Scientist: The target is the tRNA(fMet)-specific endonuclease VapC from Methanobacteriaceae.

Target sequence: MIFLDASFLVALFVENDDYHEMAVKYVPEIINEEKVISKLTIAETITMLSTSLETKEIREIYNNLYENFTVIEDTDYFNDAMKVFVRYDATLSFFDSMYMYIMLMRDIYKIASFDSHFENKDKIIRVPNLPKNMKLRKR

Starting minibinder: EEEEEEEENLSPVARLFLRIFRYIAEENGLSYEAVKEFLRQNGNISGLEQLKKFMEYVEEVKEREQ

In silico complex, binder last:
């Protein structure tokens, strides 16, 4: 099982994203893994895409996310996500805090992400590996 | 040139999956013609299910060439 965050999904769908080629190349490596996102992942991704794509295109991507990924209902996890947010002293966004909580509860150890906040986190492996000359996105 | 023009006319979803197909073919020593042939037989790219089928097709082609 692998969790995909909004940074990875945006990299897939936005051709001029700095991480696009790396995201594209990584999909075959995880083709047989269950690919997990949450309702908040969808909301964050759609919002981020609005700066690059037209609404008809974004609507198609929205449907594609539901067709290709396991979507976790996260409505009941907000209090627990808030505890994670407090534990990290708001150095993670609330979105990232939710994703970490879901990963803990589902025993998911890998996250497909280009966000530096998932680098060097205990019990989390951020993928894909970057070339030496490339740096992670800092938010 | 004509390939780039066709890609530009596709939706972002279709363009994404086509790029993944081309990468897989390239990594396995196959030309873009293998991608076109698969798509003609299996219809438009819609998701991960067709990507799995393409990866199986690629392995079959590689075995025949040996």
């Amino acid at each position: 099982m692998i969790f995909l965050d909004a940074s990875f999904l945006v990299a897939l769908f936005v051709e001029n994203d700095d991480y696009h080629e790396m995201a594209v190349k990584y999909v075959p490596e995880i083709i047989n893994e269950e690919k997990v996102i949450s309702k908040l992942t969808i909301a964050e991704t759609i919002t981020m895409l609005s700066t690059s794509l037209e609404t008809k295109e974004i609507r198609e991507i929205y449907n594609n996310l539901y067709e290709n990924f396991t979507v976790i209902e996260d409505t009941d996890y907000f209090n627990d996500a808030m505890k994670v947010f407090v534990r990290y002293d708001a150095t993670l966004s609330f979105f990232d805090s939710m994703y970490m909580y879901i990963m803990l509860m589902r025993d998911i150890y890998k996250i497909a992400s280009f966000d530096s906040h998932f680098e060097n986190k205990d019990k989390i492996i951020r993928v894909p590996n970057l070339p030496k000359n490339m740096k992670l996105r800092k938010r | 040139e004509e390939e780039e023009e066709e890609e530009e006319n596709l939706s972002p979803v279709a363009r994404l999956f086509l790029r993944i197909f081309r990468y897989i073919a390239e990594e396995n020593g196959l030309s873009y013609e293998a991608v076109k042939e698969f798509l003609r037989q299996n219809g438009n790219i819609s998701g991960l299910e067709q990507l799995k089928k393409f990866m199986e097709y690629v392995e079959e082609v590689k075995e025949r060439e040996q």

All structures and binding changes here are computational predictions, not laboratory measurements.

The first step is P12W, F17I and I20K. Binder P12 rests on target E57, F17 grazes target N64 and N68, and I20 meets target V27 and P28. What happens?

Colleague: Predicted affinity decreases sharply. No reliable pose emerges, so contacts cannot explain the loss. The starting design remains the parent until a step improves on it.

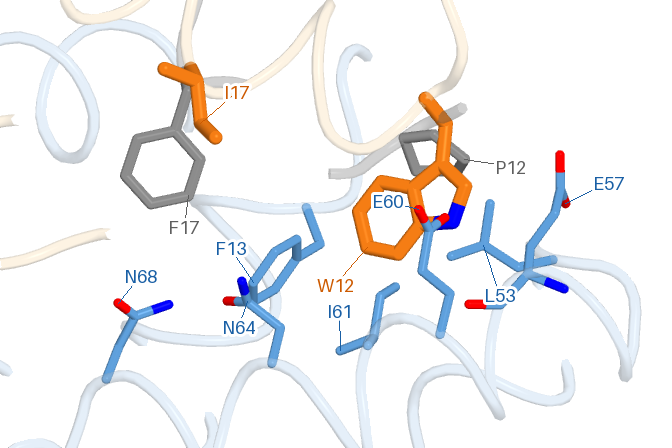
P12W and F17I overlaid on the parent's pose near target E57 and N64, with old side chains gray, new ones orange and target residues blue. Only one of the repeated predictions is pictured each time, with dashes for its possible hydrogen bonds; a bond that most other predictions lack is treated as absent in the text.

Scientist: What about R15I, L16Y and Y23I? R15 forms a salt bridge with target E15, L16 touches target L12 and F13, and Y23 lies against target K25 and P28.

Colleague: They are expected to reduce affinity greatly. Y16 keeps the same partners, but I15 loses the bridge and I23 trades target P28 for V24. Losing both a charge pair and a broad ring probably hurts.

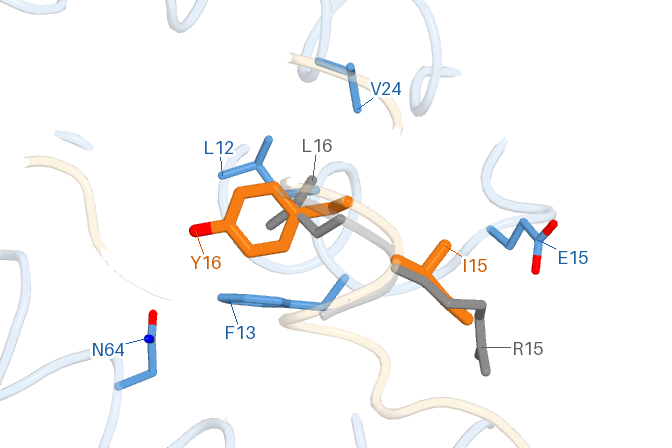
L16Y and R15I near target L12, F13 and E15.

Scientist: And P12T, F17L and Y23D? The old residues touch target E57, the edges of N64 and N68, and K25 and P28, respectively.

Colleague: The complex is predicted to be strongly destabilized. T12 hydrogen-bonds to target E57 and E60, but L17 makes no lasting contact and D23 only brushes target V24. Aspartate likely cannot replace the ring's packing.

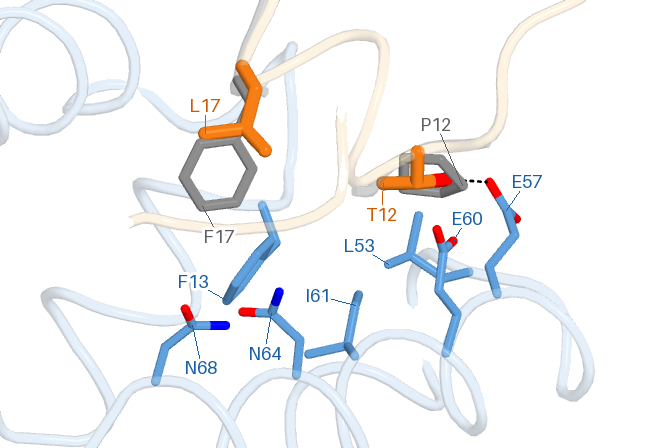
P12T and F17L near target E57, E60 and N64.

Scientist: Next come P12K, Y23F and M55L. Besides the contacts of P12 and Y23, this involves M55's hold on target P28 and I31.

Colleague: Predicted affinity decreases. K12 gains a salt bridge to target E15, yet F23 and L55 both lose target P28, which may outweigh it.

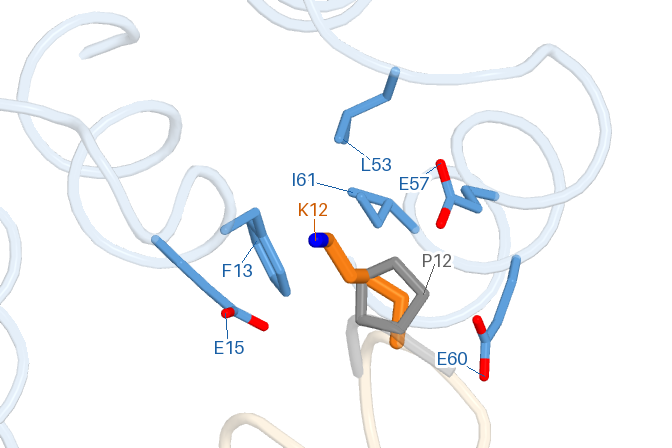
P12K near target E15, L53 and E57.

Scientist: How do P12R, R15K and L16K fare, where the parent touches target E57, E15, and L12 and F13, respectively?

Colleague: They are expected to reduce affinity. R12 meets target E57 and E60, while K15 loses target E15. K16 pairs with target E57 but leaves L12, suggesting that charge substitutes poorly for leucine's nonpolar packing.

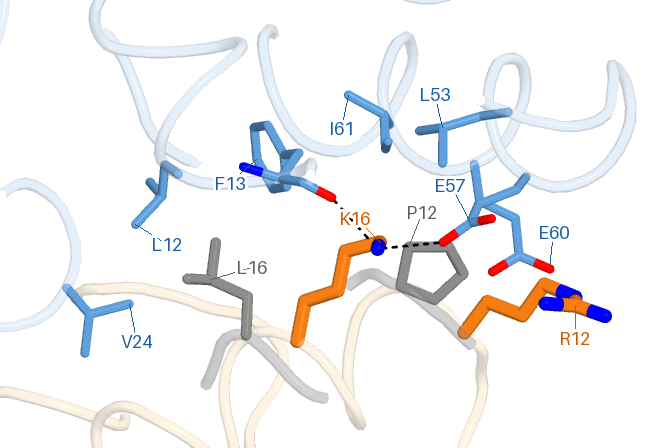
L16K and P12R near target L12, F13 and E57.

Scientist: Take P12D and M55G, replacing the proline on target E57 and the methionine on target P28 and I31.

Colleague: The pair is predicted to destabilize the complex. D12 puts negative charge beside target E57, and G55 has no side chain to offer. Repulsion, lost packing and a floppier helix could all contribute.

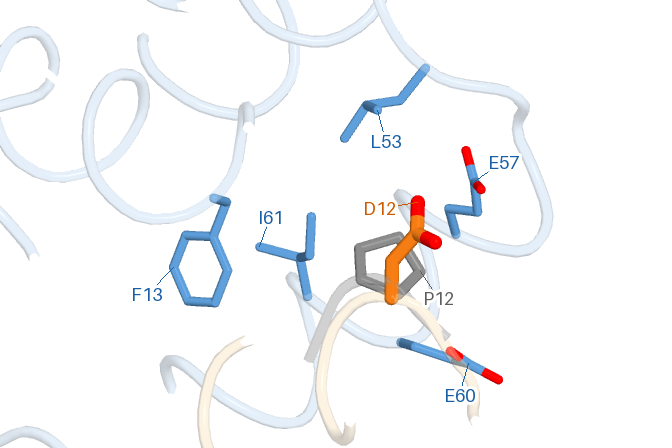
P12D near target E57 and E60.

Scientist: What of S11R, I20W and L48Y? S11 hydrogen-bonds to target E60, I20 meets target V27 and P28, and L48 sits among target I31, K35 and N68.

Colleague: Predicted affinity falls steeply. R11 approaches the like charge of target K56, W20 adds target V24, and Y48 exchanges target I31 for V27 and F69. The bulky rings may fit poorly despite their added contacts.

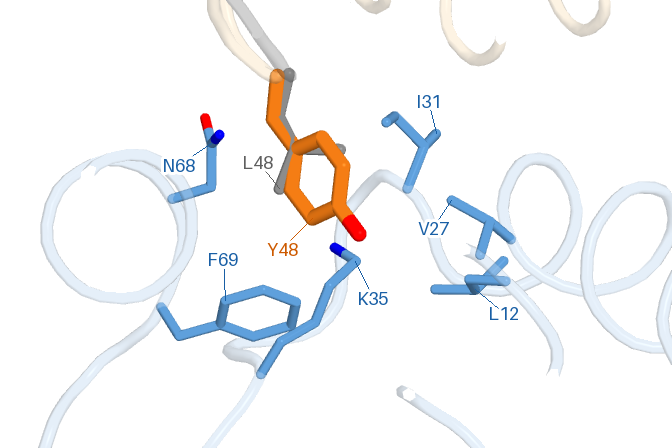
L48Y near target V27, I31, K35 and F69.

Scientist: R15M and R19L replace the two arginines that pair with target E15. What follows?

Colleague: A decrease in predicted affinity. M15 loses steady contact and L19 merely skims target H20 and V24. Neither can form a salt bridge, so positive charge here appears useful.

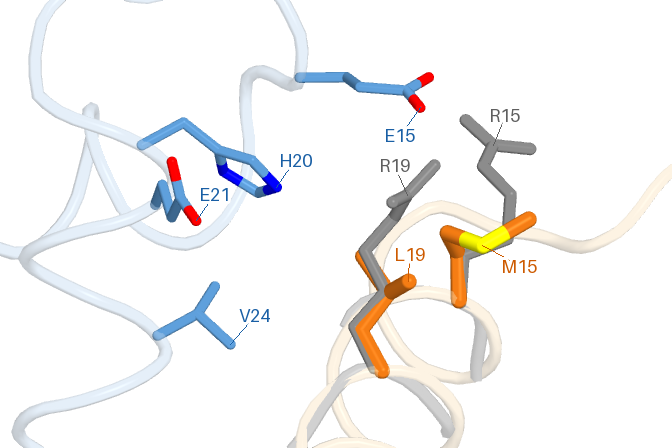
R19L and R15M near target E15, H20 and V24.

Scientist: Now V13N and F17L. V13 nestles against target E60, I61 and N64, while F17 grazes target N64 and N68.

Colleague: This step is expected to reduce affinity. N13 hydrogen-bonds to the backbone of target E60 but leaves I61, and L17 sits clear. That spot probably prefers a nonpolar side chain.

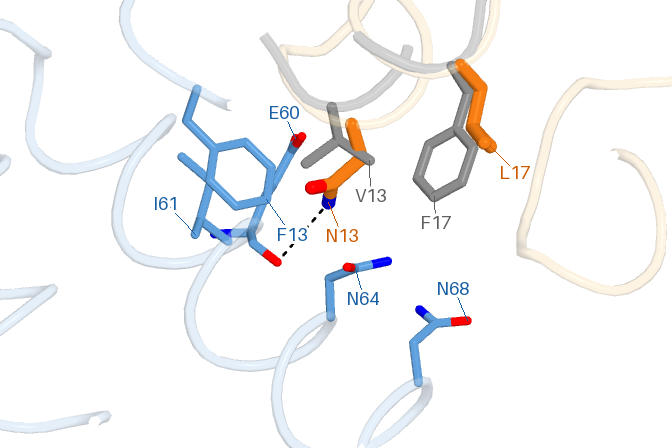
V13N and F17L near target E60, I61 and N64.

Scientist: And S11W, K52Y and M55D? S11 bonds to target E60, K52 leans on target I31, and M55 covers target P28 and I31.

Colleague: They are predicted to destabilize the complex severely. W11 spreads over target K56, E57 and E60, and Y52 adds target N32. However, D55 and I20 lose target P28, and L48 loses target I31. Aspartate may disrupt this hydrophobic patch.

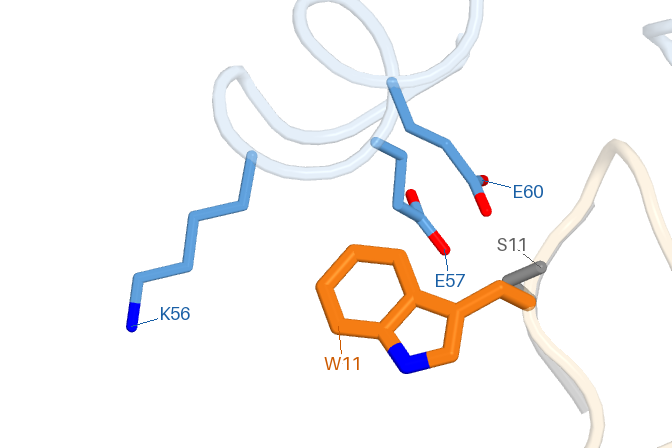
S11W near target K56, E57 and E60.

Scientist: Consider L48F and K52M. Both old residues touch target I31, with L48 also on target K35 and N68.

Colleague: Predicted affinity is essentially unchanged, so the parent stays. Both keep target I31 and F48 adds target V27 and F69, while M55 loses target P28. The gains and loss may cancel.

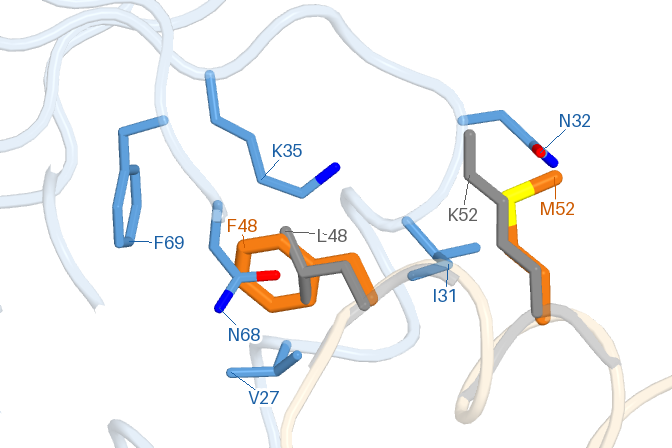
L48F and K52M near target V27, I31 and F69.

Scientist: What about the loop replacements S11R and G47N? S11 bonds to target E60, and G47 just reaches target N68.

Colleague: Expected affinity holds level. N47 hydrogen-bonds to target E67, and R11 forms a salt bridge with target E60, perhaps offset by repulsion from target K56.

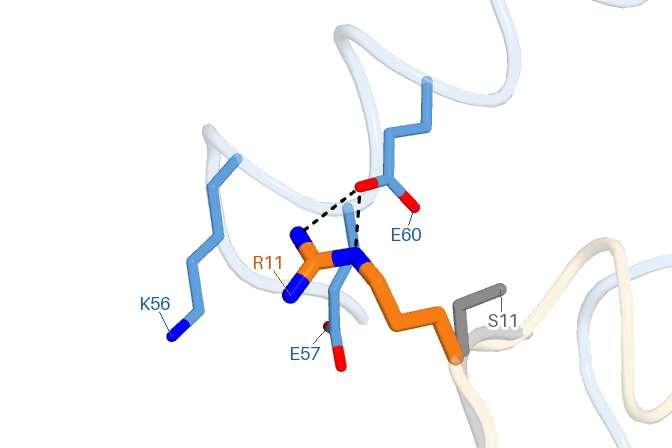
S11R near target K56 and E60.

Scientist: Then S46R and L51H? The backbone of S46 bonds to target N64, and L51 rests on target I31.

Colleague: Predicted affinity decreases greatly. R46 keeps the bond and H51 reaches target P28 and I31, but M55 loses both and I20 loses P28. Histidine may crowd out its neighbors.

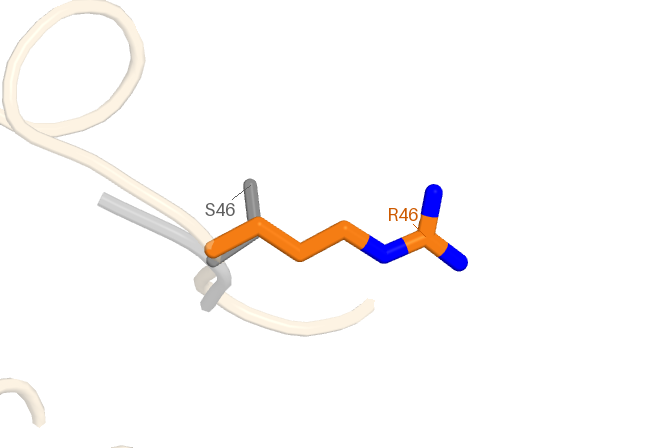
S46R, with no target residue near enough to draw.

Scientist: How about P12I and L39V? P12 touches target E57, while L39 has no steady target partner.

Colleague: They are expected to enhance affinity, and this design becomes the parent. I12 keeps target E57 and adds L53 and I61. That hydrophobic packing is the likely reason, although V39, still off the interface, could help indirectly.

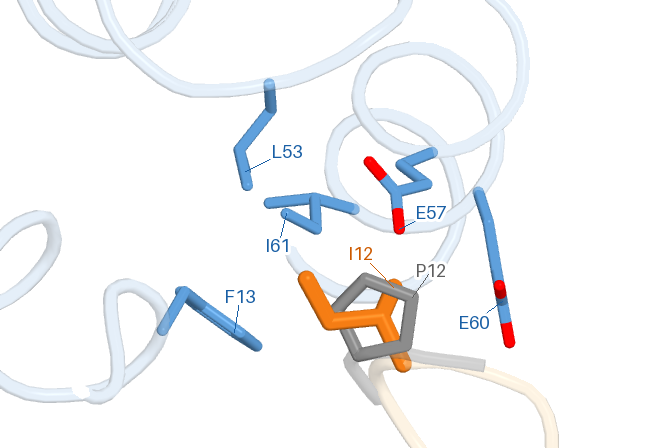
P12I near target L53, E57 and I61.

Scientist: On that parent come V13F, L48E and M55I. V13 meets target E60, I61 and N64; L48 meets target I31, K35 and N68; M55 meets target P28 and I31.

Colleague: The prediction is a much less stable complex. Binder F13 leaves target E60 and I61 for target F13 and N68. E48 pairs with target K35 but loses N68, and I55 hardly reaches target I31. The new salt bridge apparently cannot repay the disturbed packing.

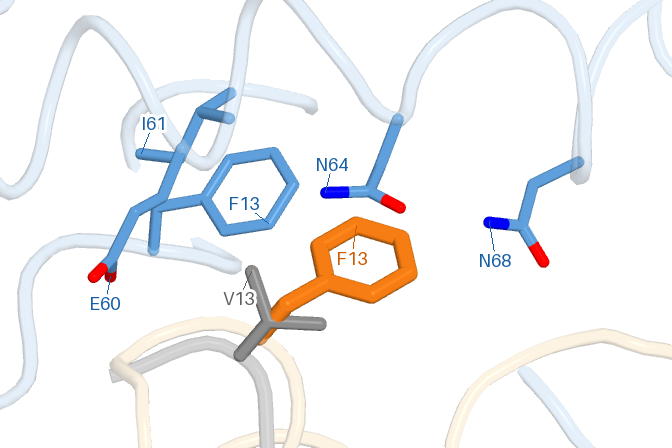
Binder V13F near target F13, N64 and N68.

Scientist: And S46A with K52L? S46 bonds to target N64, while K52 touches target I31 and, in this parent, hydrogen-bonds to N32.

Colleague: Predicted affinity hardly moves. A46 only skims target N64, and L52 keeps just target I31, suggesting those hydrogen bonds are dispensable.

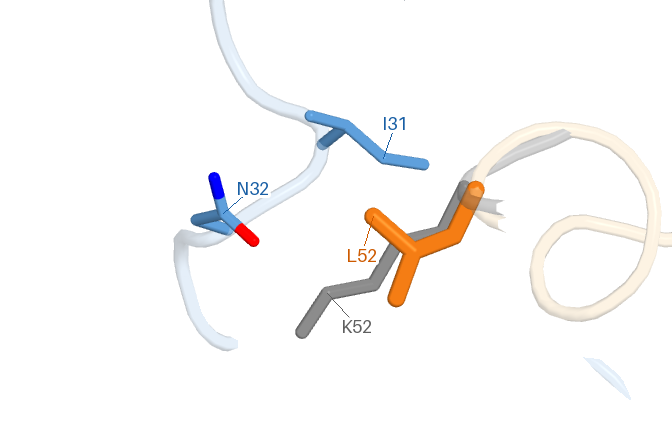
K52L near target I31 and N32.

Scientist: What do S11Y, R19Y and Y23W do? Here S11 bonds to target E60, R19 bonds to target H20, and Y23 covers target K25 and P28.

Colleague: They are predicted to destabilize the complex. Y11 bonds to target E60 through the backbone and Y19 moves to target E21 and V24. W23 loses target P28 and I20 loses target V27, which may be the cost.

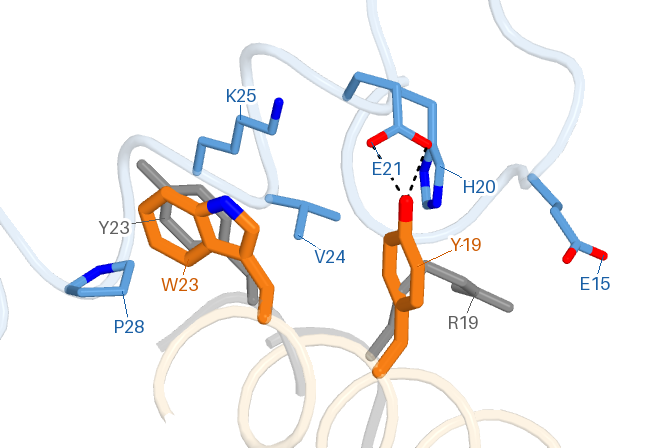
R19Y and Y23W near target E21, K25 and P28.

Scientist: Next are S11D and L51Q, replacing the serine bonded to target E60 and the leucine on target I31.

Colleague: Expected affinity stays about the same. The pose shifts, with D11 against target E60 and N64. Q51 keeps target I31 and hydrogen-bonds to K35 and the N68 backbone, possibly balancing the loss of R15's bridge to target E15.

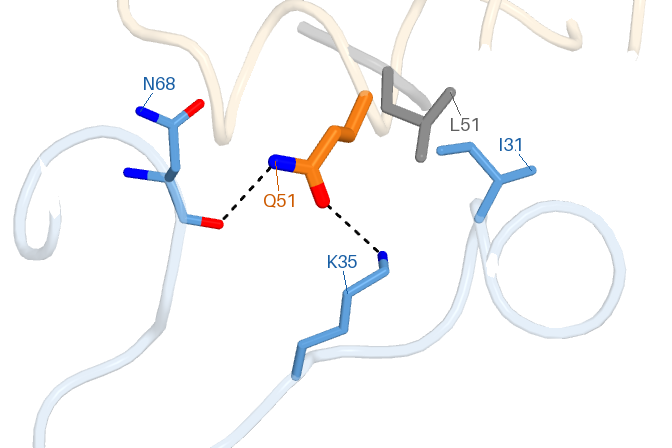
L51Q near target I31, K35 and N68, with the parent overlaid on the new pose.

Scientist: What about V13P, S46T and L51V? V13 touches target E60, I61 and N64, S46 bonds to target N64, and L51 rests on target I31.

Colleague: Predicted affinity increases, and all three are carried forward. P13 and I12 both gain target F13, T46 adds a backbone hydrogen bond to target N68, and V51 keeps target I31. Proline may suit the start of this helix, but no replacement can be credited alone.

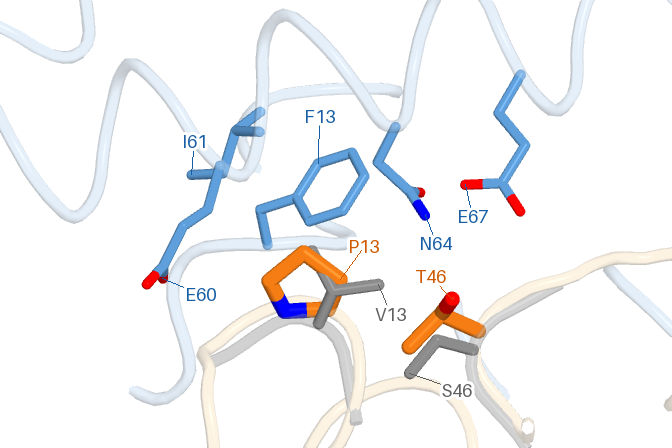
V13P and S46T near target F13, I61 and N64.

Scientist: Which design is best overall?

Colleague: The one carrying P12I, V13P, L39V, S46T and L51V. Its modelled interface is confident, and its predicted affinity is far above the start.

Final sequence: EEEEEEEENLSIPARLFLRIFRYIAEENGLSYEAVKEFVRQNGNITGLEQVKKFMEYVEEVKEREQ

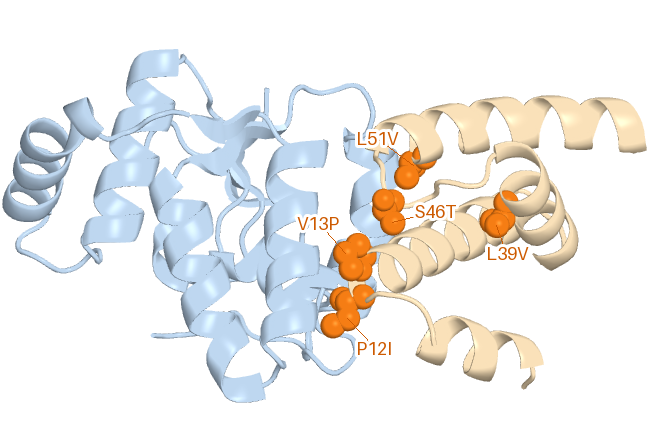
The final complex, with the target pale blue, the binder pale orange and changed side chains as orange spheres.

Scientist: So what does this target want from a binder?

Colleague: The predictions favor nonpolar side chains of modest size at binder positions 12, 13 and 16, covering target L12, F13, L53 and I61. They also favor keeping binder I20, Y23, I24, L48 and M55 around target V27, P28 and I31, and arginines at 15 and 19 near target E15. Binder positions 11, 46 and 52 appear more forgiving, 48 tolerates phenylalanine, and 51 accepts valine or glutamine.

They disfavor charge at binder positions 12, 16, 20, 48 and 55, large rings at 12, 13 and 20, and removing the arginines. Because replacements come in groups, each of these preferences is an inference.